The target is an NAD(P)-binding protein from Rhizoctonia solani, possibly a single domain of it.

Target sequence: MIVKCTISRSVAIPAHMQSPQVAVITGAAQGIGRAIALLVNLASHGYSLALGDISSSQERLKEVADECIALQKANSTHGSKTHYGPCDVSVESQVESLVETAVKELGGIDVMVANAGIYGSAPLLETSDEMFDRLYAVNVKGVLYSYRAAAKAMIPRGVKLPYGR

Starting minibinder sequence: SDDEDLDDIVRRMREEKLQVLEDAIQRALESGDPDDNDEILERAFARVREIREEHLEKMFAYAARQGEPYLVMMGQFQ

Every structure and binding outcome here is a prediction, with no experimental measurement behind it.

The L18F form of the binder is predicted to grip the target less tightly than the starting design. L18, in the binder's first helix, rests against the target's G31, whereas the phenylalanine finds no steady partner. A glycine lets a neighbouring helix come very close, and my reading is that the rigid ring cannot settle where leucine does. The starting design remains the current lead.

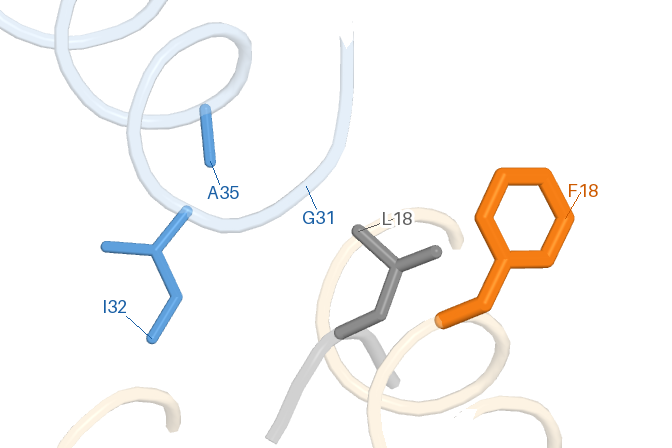
L18F beside target G31, I32 and A35, with the old side chain in gray, the new one in orange and the target's residues in blue. In every panel, a dashed line is a polar contact in that particular model; the discussion ignores those that don't recur across predictions.

Carrying L41E, the design is expected to bind no differently from the current lead. L41, in the binder's second helix, lies against the target's L39; glutamate keeps that contact and also reaches the target's A43. Its methylene groups presumably stand in for part of the leucine, so a charge is tolerated here. The change is not kept.

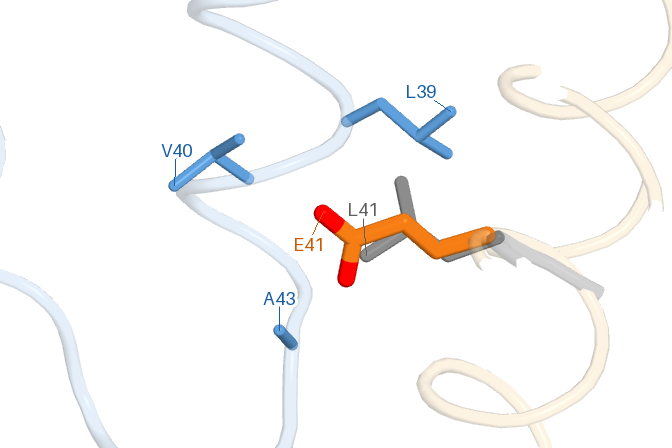
L41E with target L39, V40 and A43.

Against the current lead, F77G is predicted to make a better binder. F77, in the binder's C-terminal loop, contacts the target's I2, I32, I36, A114 and N115. Glycine gives up all that packing and instead forms a main-chain hydrogen bond with the backbone of N115. Other contacts shift too: binder L18 picks up target I32 and binder F45 picks up target L39, while the salt bridge from binder E22 to target R34 goes.

The ring looks like an anchor, but it may be holding the tail away from a better backbone position, one that a small, flexible glycine can reach. F77G is carried forward in the new lead.

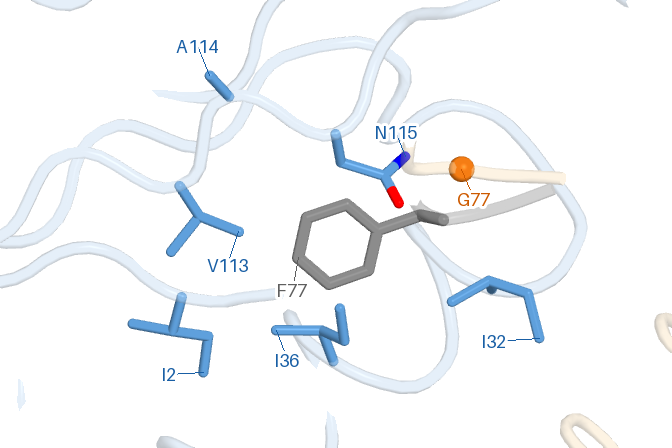
F77G among target I2, I32, I36, V113, A114 and N115.

The L21I variant is modelled as holding the target less tightly than the current lead. L21, in the first helix, sits against the target's I32 and A35. Isoleucine keeps both and adds target L39, but binder I25, one turn along, loses its contact with A35. Branching at the beta carbon puts bulk close to the helix backbone, which may disturb the way the two helices mesh. Leucine stays.

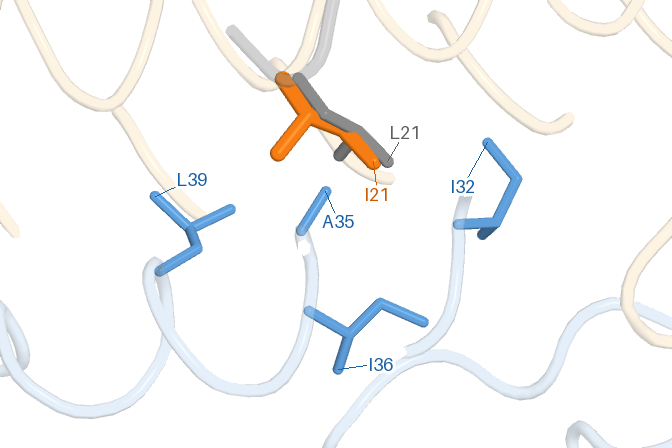
L21I facing target I32, A35, I36 and L39.

With L18N, the design is predicted to be a weaker binder than the current lead. The first-helix leucine now covers both G31 and I32 of the target, while asparagine only grazes G31. Hydrogen bonds from binder D7 to target Y119 and from binder D38 to the backbone of target S44 also disappear. A short polar amide seems a poor match for this nonpolar spot. Taken with L18F, that suggests both shape and hydrophobicity matter, and L18 is retained.

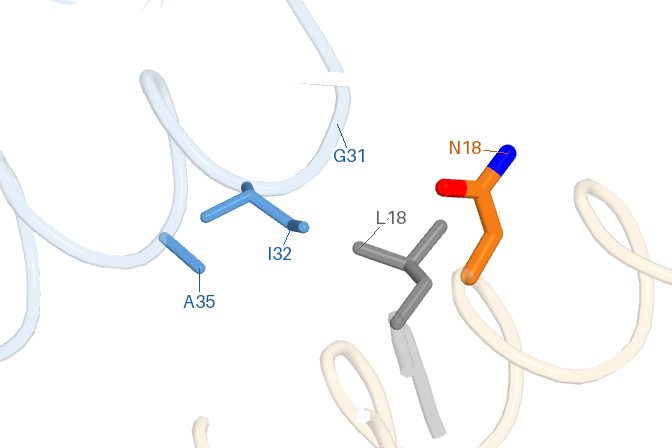
L18N next to target G31, I32 and A35.

Relative to the current lead, L41A is predicted to improve binding. In this background the second-helix leucine touches the target's L39 and A43, and alanine keeps only L39. Elsewhere, binder K17 regains a contact with target I32, and binder P34 meets target H45. Since the longer glutamate made no difference in the starting design, the benefit plausibly comes from small size, which could let the helices seat more comfortably. L41A joins F77G in the current lead.

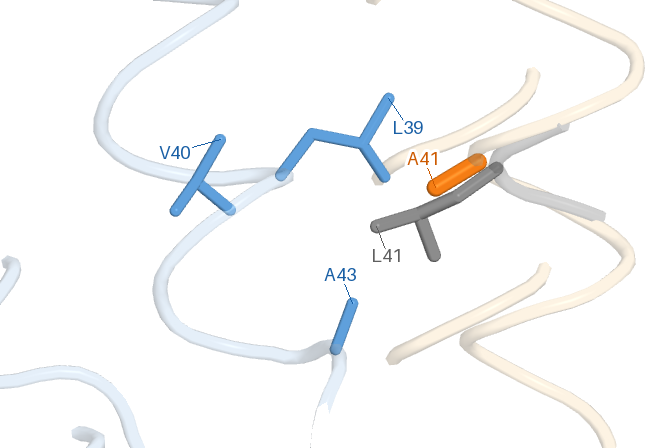
L41A alongside target L39, V40 and A43.

The P34F form is expected to grip about as tightly as the current lead. P34, in the second helix, leans on the target's H45, whereas phenylalanine only brushes target S44, H45 and N75. The larger side chain apparently finds no pocket by this target loop, and the proline is left in place.

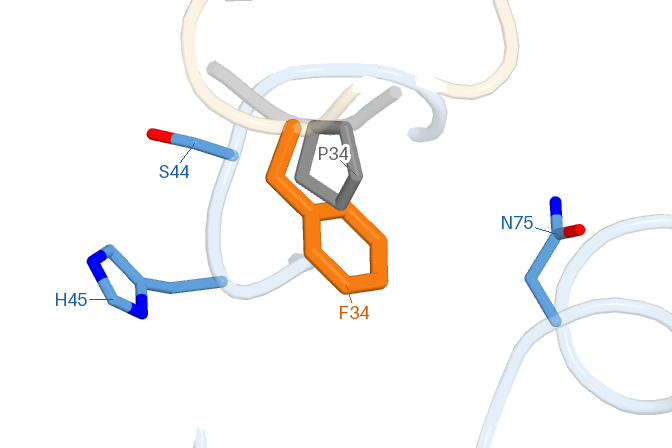
P34F near target S44, H45 and N75.

Carrying Q76P, the binder is computed to be neither stronger nor weaker than the current lead. Q76, in the C-terminal loop, makes only glancing contact with the target's A114 and N115, while proline sits properly against target N115 and V143. The tail evidently accepts a constrained residue here, but the added packing brings no clear return, and the change is dropped.

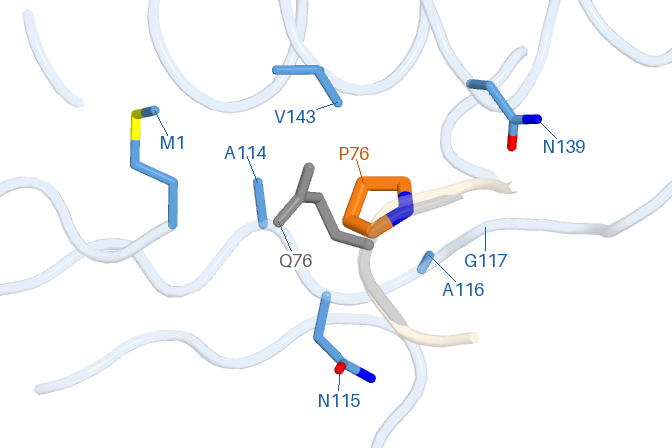
Q76P with nearby target residues, including A114, N115 and V143.

Set against the current lead, V10F is predicted to leave binding essentially unchanged. Valine and phenylalanine at this first-helix position both lie against the target's Y119. The salt bridge from binder E22 to target R34 returns, while binder Q78 loses its own contact with Y119. A modest nonpolar side chain seems to be enough beside this tyrosine, so valine remains.

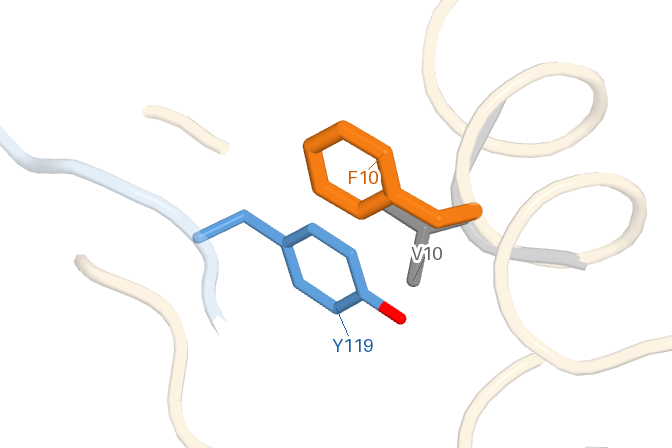
V10F beside target Y119.

The L6H variant holds the target about as tightly as the current lead in the prediction. L6, early in the first helix, scarcely reaches the target's Y119 and S121. Histidine contacts S121 and hydrogen-bonds to it, a sensible pairing of polar groups. Such a bond may do little more than replace one with water, which would explain the lack of gain. It is not carried forward.

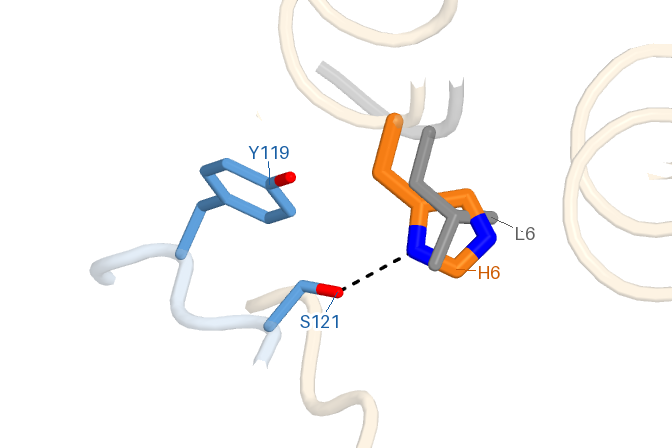
L6H with target Y119 and S121.

With P69F, the design is predicted to be a weaker binder than the current lead. P69 sits in the loop leading into the binder's strand, where it touches the target's L124 and shares a backbone hydrogen bond with it. Phenylalanine preserves both interactions, so its own contacts do not explain the result. Binder E68 does come away from target P123, and binder A41 from target L39. Proline's rigidity may help set the entry into the strand, and it is kept.

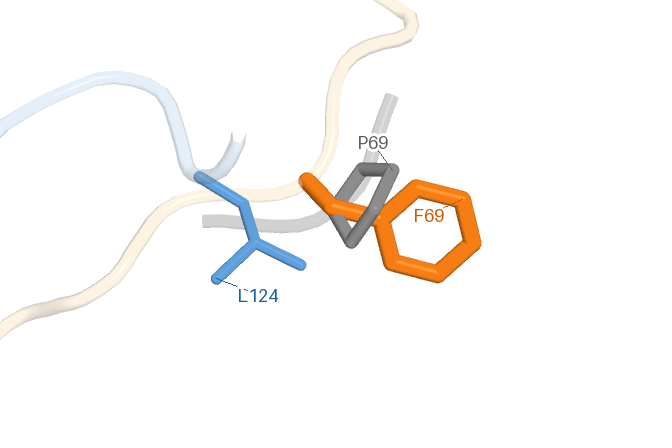
P69F next to target L124.

Compared with the current lead, G75D is predicted to give a poorer binder. G75, just past the binder's strand, makes a main-chain hydrogen bond with the backbone of target I118. Aspartate loses that bond and lies against target G117 and N139 instead. Making room for a charged side chain probably pulls the backbone away from its partner, so glycine stays.

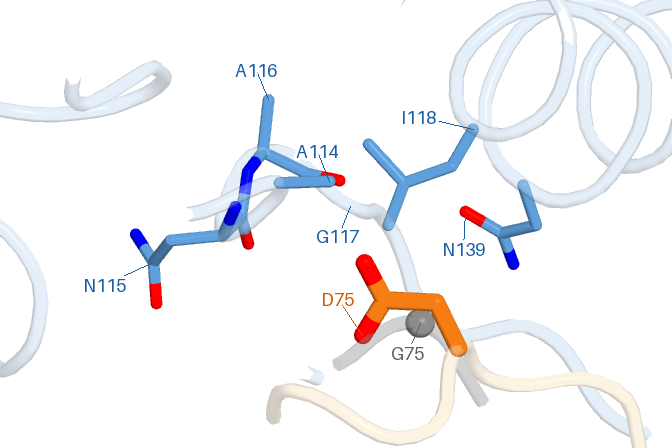
G75D among target residues including G117, I118 and N139.

The D38H form is computed to grip much as the current lead does. D38, in the second helix, contacts the target's S44 and hydrogen-bonds to both its side chain and its backbone. Histidine gives this up for a faint touch on target A43, which binder N37 now contacts as well. Those tidy hydrogen bonds appear to contribute little overall, or else their loss is offset elsewhere. The lead keeps its aspartate.

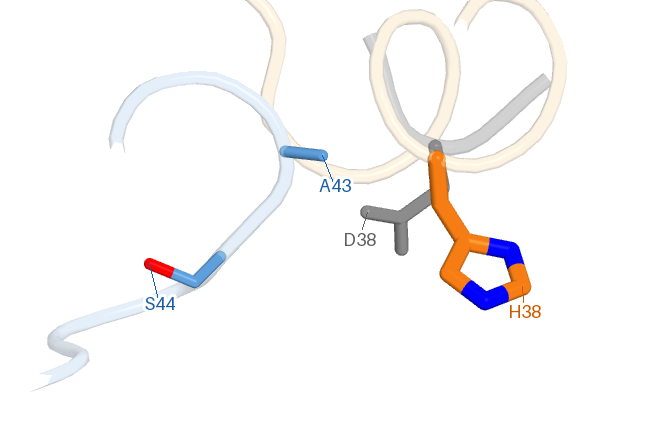
D38H by target A43 and S44.

Carrying A24F, the design is expected to be a far weaker binder than the current lead. A24, in the first helix, fits against the target's L39. Phenylalanine, for all its size, hardly touches that leucine, and binder A41 loses its contact with it too. I infer that L39 nestles between the binder's helices in room left by small side chains, and that a ring at position 24 spoils the fit. Alanine is retained.

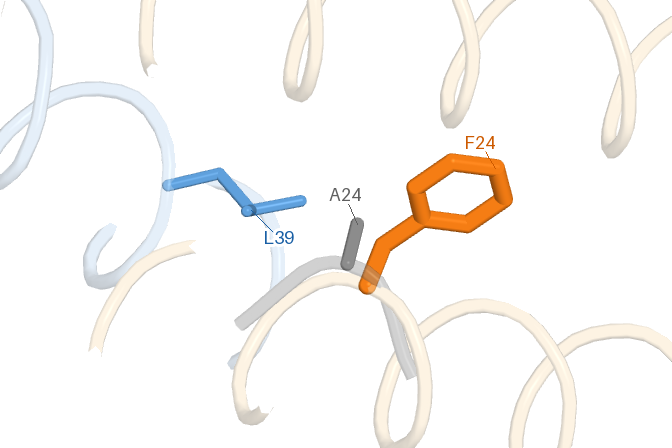
A24F facing target L39.

Against the current lead, M74F is predicted to make no real difference to binding. M74, in the binder's strand, lies on the target's Y119, and phenylalanine does the same with no shift in contacts elsewhere. Either hydrophobic side chain seems able to cover the tyrosine, and methionine is left as it is.

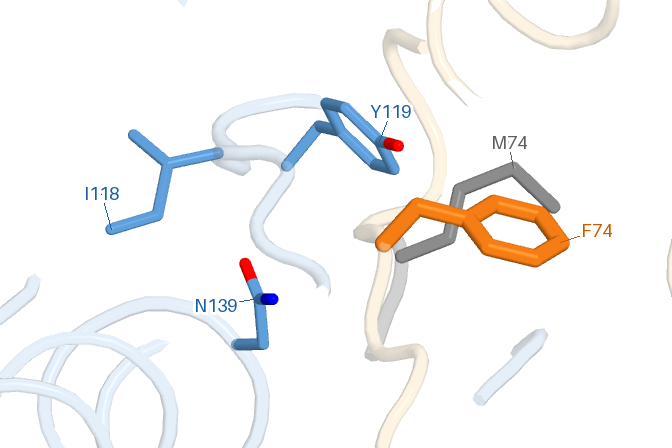
M74F with target I118, Y119 and N139.

The E68Q variant is expected to hold on about as tightly as the current lead. In the loop before the binder's strand, both glutamate and glutamine rest against the target's P123. The two are nearly the same shape, so the contact appears not to depend on charge. The change is not adopted.

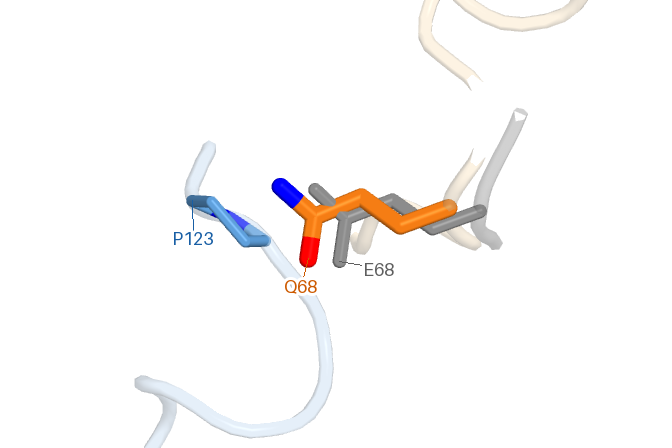
E68Q beside target P123.

With L29I, predicted binding is much the same as in the current lead. Both isomers contact the target's L42 from the binder's first helix. Beta branching is tolerated here, unlike at position 21, perhaps because this residue lies at the end of the helix's contact stripe, where the fit is looser. Leucine remains.

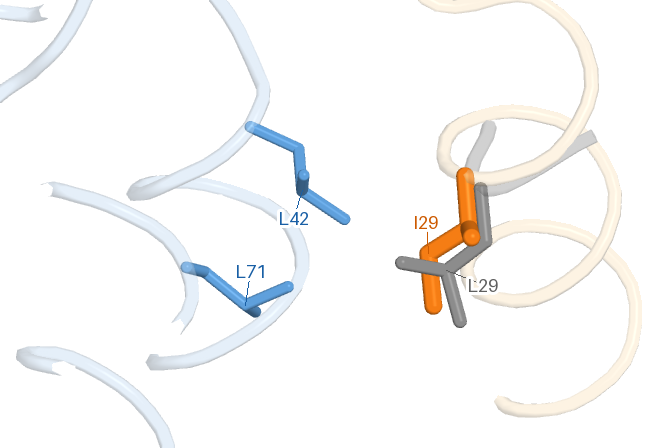
L29I near the target's L42 and L71.

The best design overall is F77G+L41A, which has a confidently modelled interface and is predicted to bind better than the starting design.

Its sequence is: SDDEDLDDIVRRMREEKLQVLEDAIQRALESGDPDDNDEIAERAFARVREIREEHLEKMFAYAARQGEPYLVMMGQGQ

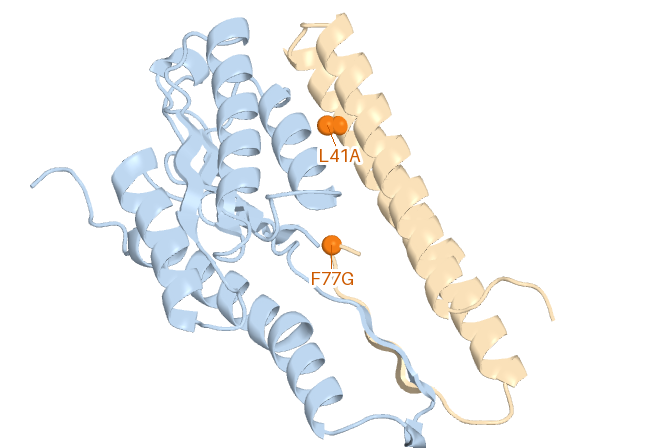
The whole final complex, with the target in pale blue, the binder in pale orange and the changes F77G+L41A as orange spheres.

The predictions favor a binder that engages this target in two ways. One is a closely fitted nonpolar face against the target's G31, I32, A35, L38, L39 and L42, supplied by binder L18, L21, A24, I25, A28 and L29, with A41 and F45 from the second helix. Fit appears to count for more than bulk. Leucine is preferred to phenylalanine or asparagine at 18 and to isoleucine at 21, while alanine is favored at 24 and 41. A large ring at 24 is the change most to be avoided.

The other is an extended segment whose backbone pairs with the target's: binder P69 with target L124, and likewise L71 with A122, M73 with G120, G75 with I118 and G77 with N115. Here the predictions favor proline at 69 and glycine at 75 and 77, apparently because they let the main chain lie where it can hydrogen-bond. They disfavor aspartate at 75 and phenylalanine at 69 or 77, even where the ring looks well packed.

Binder positions 6, 10, 29, 34, 38, 68, 74 and 76 each accept the one substitution tried with little change in predicted binding, and extra aromatic bulk or a new side-chain hydrogen bond brings no clear gain where tested. What the predictions reward is a snug helical face and a tail free to pair its backbone with the target's.